The starting design was a 66-residue minibinder that laid its first strand and first helix against hydroxyquinol 1,2-dioxygenase from Paraburkholderia. All structures here were computed, and the effect of each edit was judged from the predicted interface rather than measured.

Target sequence: MTDTAFHTIFGSLESYHKGEIEITSGSARHYAFSNIFEVASQSTPYEKVVVGKNLEYVIEVLRTEGRSAWFACAHDEFAILMDGEVQIDFIKLDTPPAAGQGTIHAGEAPAGRAMGHVVLRKGHQAMLPAGCAYRFSARQAGVAIVQTMLGELSVQKWADVCLH

Starting design: DKDDDDFHFNLTTDDPKLIDQAIWATEFLAIQLGMKVTANIQTPSGEIKVIAEVKDGKLDLKIYKN

Predicted structure:
Amino acid sequence: MTDTAFHTIFGSLESYHKGEIEITSGSARHYAFSNIFEVASQSTPYEKVVVGKNLEYVIEVLRTEGRSAWFACAHDEFAILMDGEVQIDFIKLDTPPAAGQGTIHAGEAPAGRAMGHVVLRKGHQAMLPAGCAYRFSARQAGVAIVQTMLGELSVQKWADVCLH
Amino acid sequence: DKDDDDFHFNLTTDDPKLIDQAIWATEFLAIQLGMKVTANIQTPSGEIKVIAEVKDGKLDLKIYKN
């Protein structure tokens, strides 16, 4: 018989519990937070906080509030909305980002062609294609996750989030 | 499947690394949400369906390839 003390906590920005840092493998390069909503609530809007890590691959949480900067990446990413509603606008960049740095800021007016938008609600997902800039817009605070590779915009602040 | 009240997402990619990351994300979300999570991944070689669920405190992962 297998006993486990692992408990999954479901929440939202309006209803959450303090999280704990969990290492999901035997390496510090593999970890996950137990409550993404706590992390989002304690972060600035669109700060890309690592909440799961598998080697160089990360799941980042973003509090979606207001309009973000334009982001872009040299590889495909995907976003899943966990709470609220968000619009994502896309621009096909004339000059795609260089490989190797992960997600970057694409500037205030990315040079390229508009590719339209999507609107995500809780449980909806979108591909964030390589070579495209994307920008989130939300009228009310919400929570998204983005699966990507660790990069210079990735914030690792587990101790500051989870010790409270 | 179509009758589940699950959390689910779809992904289309030809990148093997992104496929691996989608599987991991499915596990991650099942743990985070405490519910069954299903991912459908469309690849050039066929569809991959991933189902993750935490039952009795244990992660259950099933992967189907067509």

From the binder's strand, Phe7, Phe9 and Leu11 covered a largely hydrophobic target surface including Phe78, Ile80, Met82 and Met127. From its helix, Leu18, Ala22 and Ala25 gathered around target Phe78, while Trp24 and Phe28 lay near target Gly52 and Ile59. Each variant was compared with the template, meaning the best design up to that point.

## Variant 1

F7E was predicted to be deleterious. Binder Phe7 had rested on target Ile80, Met82 and Gly123, and with glutamate there the model could not place the binder reliably. Burying a charge against this nonpolar patch was probably costly.

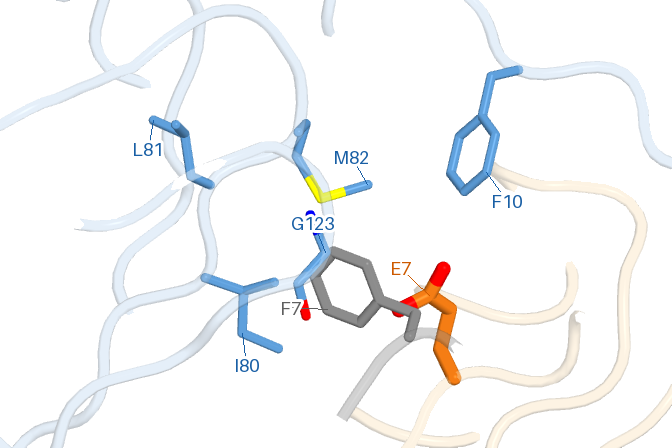
F7E beside target Ile80, Met82 and Gly123, with the old side chain gray, the new one orange and target residues blue. Throughout, dashed lines are the polar contacts of just the one model drawn; the text follows the consensus of the predictions, so the two can differ.

## Variant 2

With F7N and Q32L, the modelled interaction got weaker. Asparagine removed the strand's aromatic ring, while leucine on the helix could not make Gln32's hydrogen bonds to the backbone of target Phe33 and Ile36. Either loss could explain the uncertain placement that followed.

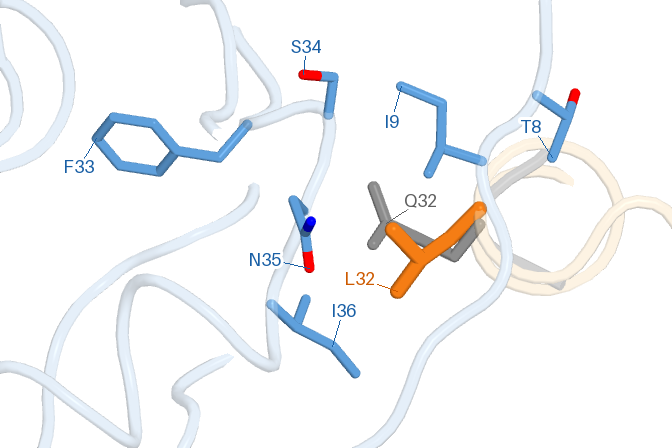
Q32L near target Phe33, Ser34 and Ile36, overlaid on the template's pose.

## Variant 3

The predicted effect of L11Y with K17M was negative, and no dependable arrangement emerged. Binder Leu11 had nestled against target Phe78 and Met127, where tyrosine may have been too bulky. Lys17 on the helix had only grazed target Tyr57, though its edit may also have contributed.

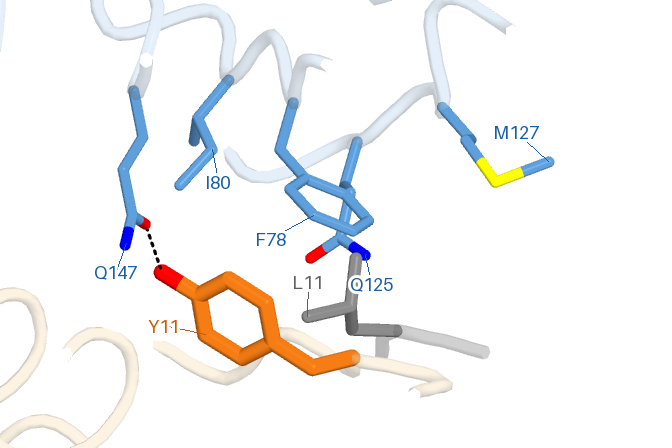
L11Y among target Phe78, Ile80 and Met127.

## Variant 4

W24Q and Q32M were predicted to destabilize the complex. Binder Trp24 had spread across target Gly52, Lys53, Asn54, Tyr57, Val58 and Ile59, a surface glutamine could hardly cover. Methionine also gave up Gln32's hydrogen bonding, so the unresolved binding mode had more than one plausible cause.

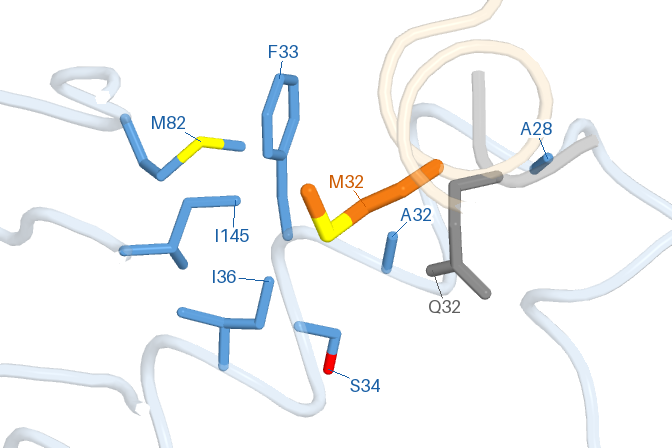
Q32M near target Phe33, Ser34 and Ile36.

## Variant 5

Combining L18Y and L29F weakened the modelled interaction. On the helix, Leu18 had met target Phe78, and Leu29 had met target Met82 and Ile145. Rigid rings may have crowded one or both sites, leaving the binder's position in doubt.

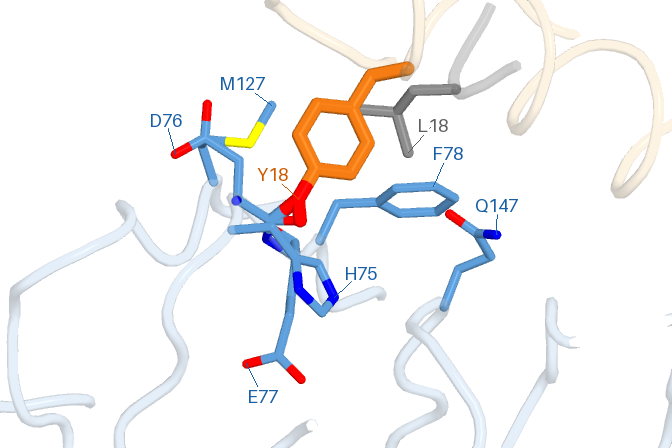
L18Y near target Asp76, Phe78 and Met127.

## Variant 6

F7T with A25W was predicted to be deleterious, with no credible docking. Threonine offered less nonpolar surface than binder Phe7, and tryptophan needed far more room than Ala25 had occupied against target Phe78. Their effects could not be separated here.

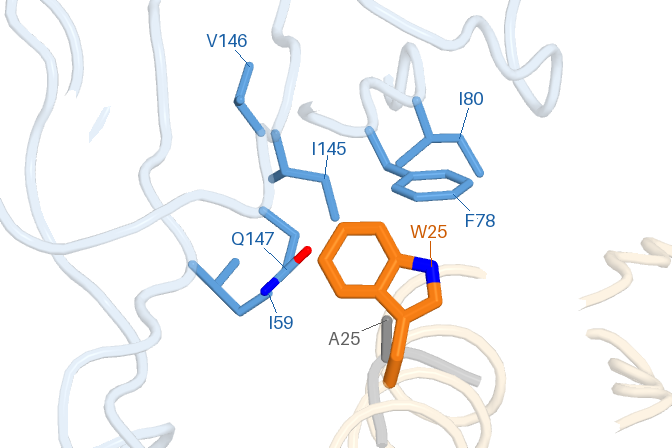
A25W among target Ile59, Phe78 and Ile145.

## Variant 7

F9W and L11I were predicted to stabilize the complex, and this variant became the template. On the strand, Trp9 kept phenylalanine's contacts with target Phe78, Ile80 and Gln125. Ile11 retained target Phe78 and Met127 and also reached Gln125. The broader ring may have covered the patch better, and isoleucine generally suits strands, but neither edit was tested alone.

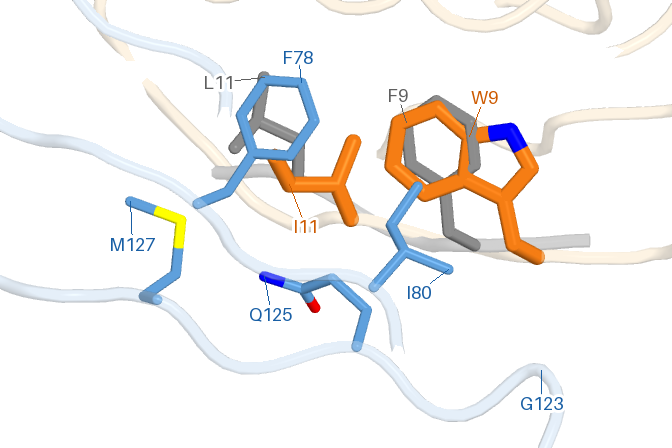
F9W and L11I beside target Phe78, Ile80, Gln125 and Met127.

## Variant 8

With N10A, the modelled interaction got much stronger. This strand position only brushed target Gln125, before and after, so direct contacts did not explain the gain. The binder shifted on the target, suggesting an indirect effect on how the strand sat. Ala10 joined Trp9 and Ile11 in the template.

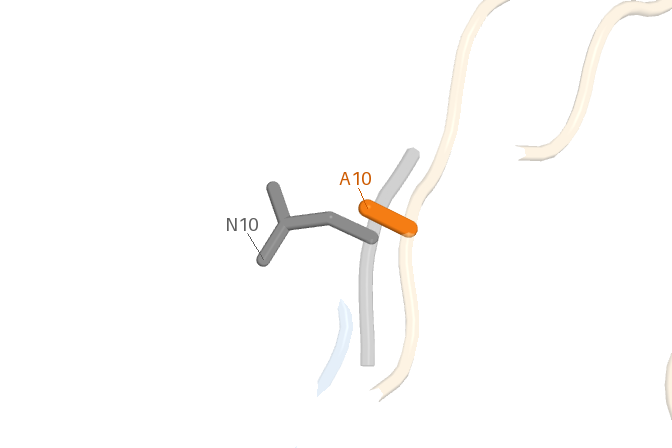
N10A, with no target residue near enough to be drawn.

## Variant 9

Q21Y and D56R had a strongly negative predicted effect, and the binder lost its defined placement. Gln21 on the helix had lain against target Tyr57 and Gln147, whereas Asp56, in a binder loop, had no persistent partner. The tyrosine was the likelier cause, although the charge reversal could have acted indirectly.

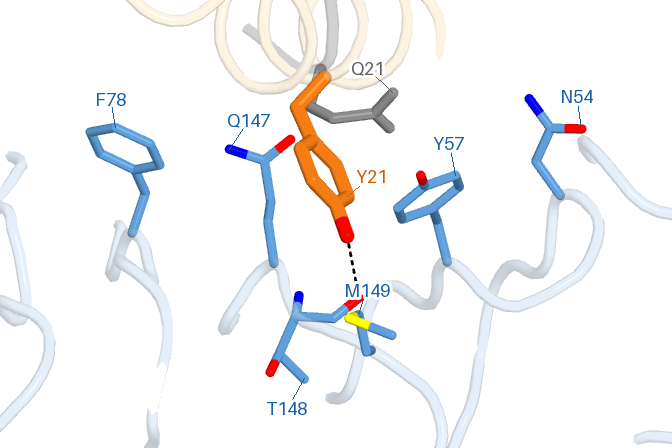
Q21Y near target Asn54, Tyr57 and Gln147.

## Variant 10

Q21M with F28Y was predicted to destabilize the complex severely. Methionine removed a polar amide beside target Gln147. Tyrosine added a hydroxyl where binder Phe28 had fitted against target Ile36, Val51, Gly52 and Ile59, which offer no polar side chain to pair with it. Either mismatch might explain why no reliable complex emerged.

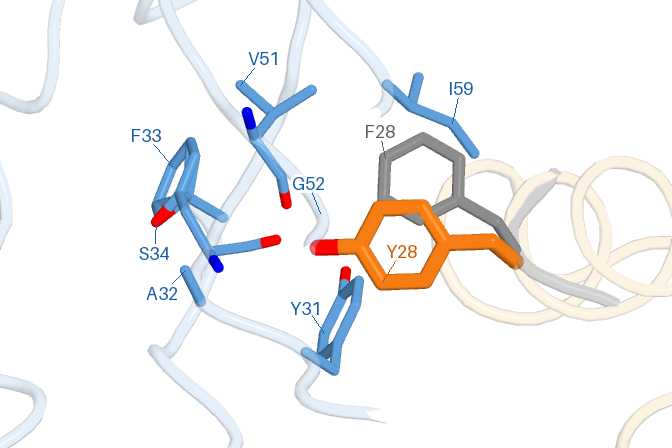
F28Y near target Val51, Gly52 and Ile59, overlaid on the template's pose.

## Variant 11

Q21Y alone was predicted to be highly deleterious, so the ninth variant's decline had not required D56R. The binder again could not be positioned with confidence. The site beside target Tyr57 and Gln147 seemed to suit a flexible amide better than a bulky ring.

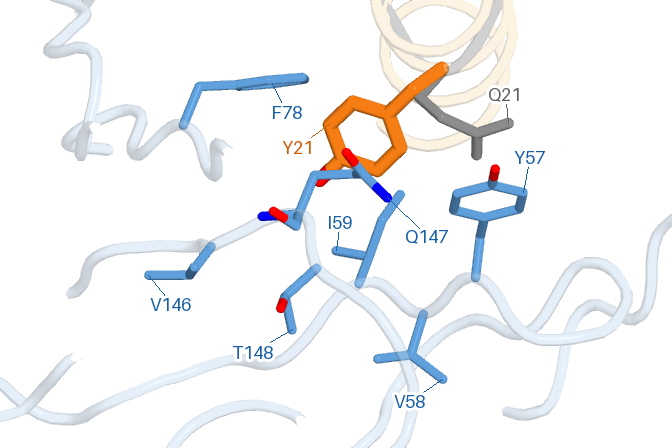
Q21Y near target Tyr57, Phe78 and Gln147, overlaid on the template's pose.

## Variant 12

L18F and A22W made the modelled interaction much weaker. Binder Leu18 had leaned on target Phe78, and Ala22, a helical turn away, had by now only skimmed it. Enlarging both may have pushed the helix off that ring, consistent with the ill-defined docking.

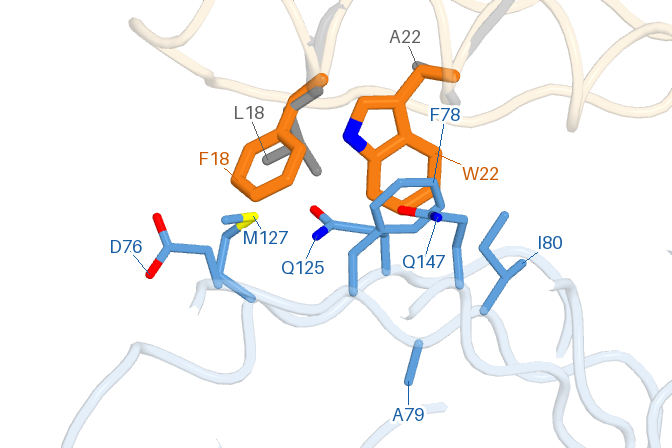
L18F and A22W around target Phe78, superposed on the template's pose.

## Variant 13

I31V with Q32N was predicted to be beneficial, and both edits entered the template. In the previous template, binder Ile31 had touched target Tyr31, while Gln32 had rested on target Ile36 and hydrogen-bonded to the backbone of Phe33, Ser34 and Ile36. Val31 made no lasting contact, and Asn32 kept only the bonds to Ser34 and Ile36.

The binder shifted, moving its Leu33 from target Met82 to Ile36. Shorter side chains may have let this end of the helix settle better, but the contacts did not show which edit mattered.

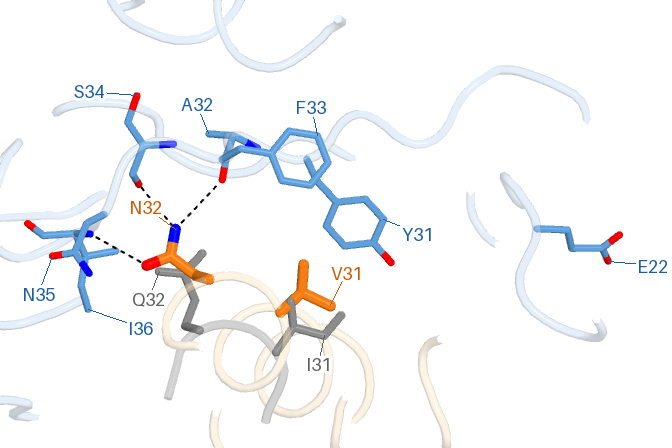
I31V and Q32N near target Tyr31, Ser34 and Ile36.

## Variant 14

The predicted effect of N32F with K58L was strongly negative, leaving no convincing complex. Phenylalanine could not reproduce binder Asn32's hydrogen bonds to the backbone of target Ser34 and Ile36. That loss was the likelier cause, since Lys58, on the binder's fourth strand, had made no consistent target contact.

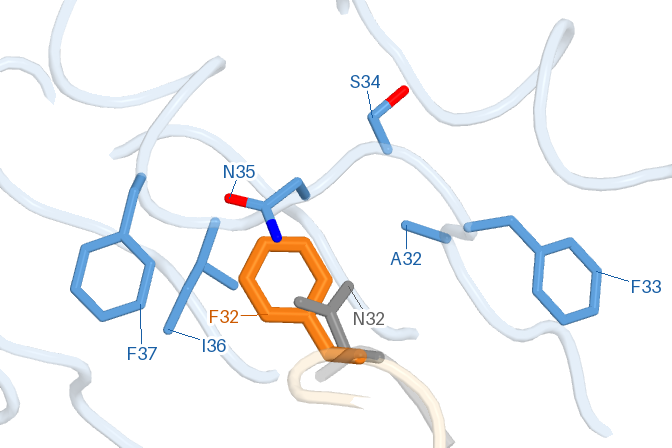
N32F near target Ser34, Ile36 and Phe37, overlaid on the template's pose.

## Variant 15

With E27M and F28T, the modelled interaction got far weaker and the binder moved. Glu27 on the helix had formed a salt bridge with target Arg29 and a hydrogen bond to target Tyr31, whereas methionine found no regular partner. Thr28 kept target Ile59 but lost Ile36, Val51 and Gly52. Both the polar anchor and the lost packing probably mattered.

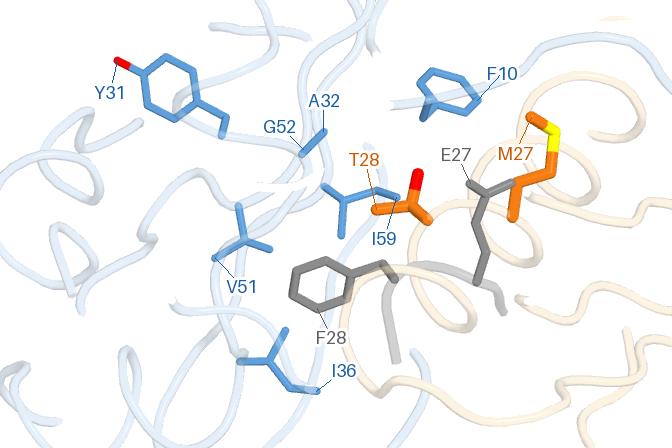
E27M and F28T near target Tyr31, Val51 and Ile59.

## Variant 16

A25W alone was predicted to destabilize the complex greatly, and the binder's position became uncertain. Its Ala25 had sat directly against target Phe78, so tryptophan most likely overfilled a tight space. The same crowding may have affected the sixth variant.

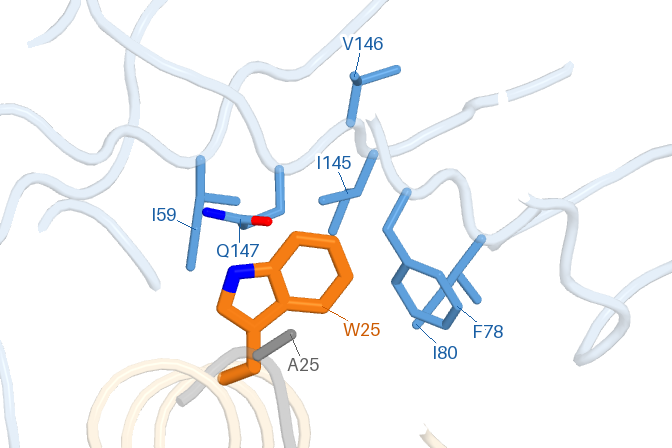
A25W among target Ile59, Phe78, Ile80 and Ile145.

## Variant 17

F28Y and N32Y were predicted to be highly deleterious, with no trustworthy binding mode. One brought a hydroxyl into the nonpolar site around target Val51 and Ile59, and the other replaced the small amide that had bonded to the target backbone. Neither was tested alone.

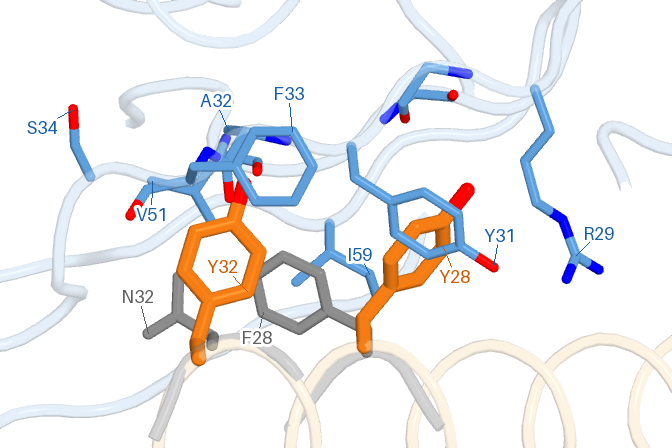
F28Y and N32Y near target Ser34, Val51 and Ile59, superposed on the template's pose.

## The resulting design

The best design was the thirteenth variant, carrying F9W, N10A, L11I, I31V and Q32N. Its interface was modelled with confidence, and its predicted interaction was far stronger than that of the starting design.

Final design: DKDDDDFHWAITTDDPKLIDQAIWATEFLAVNLGMKVTANIQTPSGEIKVIAEVKDGKLDLKIYKN

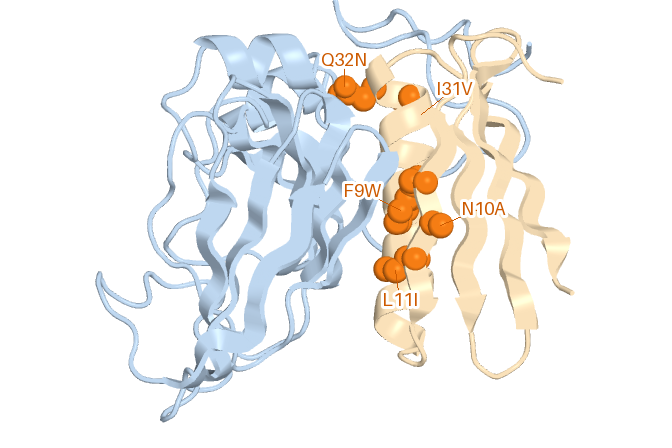
The final complex, with the target pale blue, the binder pale orange and the changed side chains as orange spheres.

## What the target wants

The predictions favored a hydrophobic binder strand over target Phe78, Ile80, Met82 and Met127, carried by Phe7, Trp9 and Ile11. Alanine was preferred to asparagine at binder position 10, for reasons the contacts left open.

On the binder helix, they favored modest side chains around target Phe78, namely Leu18, Ala22 and Ala25, with Leu29 against target Met82 and Ile145. The large rings belonged at binder Trp24 and Phe28, over target Gly52 and Ile59, while binder Leu33 covered target Ile36 and Phe37. Polar binder residues completed the interface: Gln21 hydrogen-bonded to target Gln147, Glu27 paired with target Arg29 and Tyr31, and Asn32 bonded to the target backbone. Binder Asp15 remained near target Asp76, a possible repulsion that went untested.

The clearest things to avoid, each tested alone, were glutamate at binder position 7, tyrosine at 21 and tryptophan at 25. Paired edits gave less certain evidence against new aromatic rings at 11, 18, 22 and 29, against replacing Trp24, Glu27 or Phe28, and against losing the amide at 32.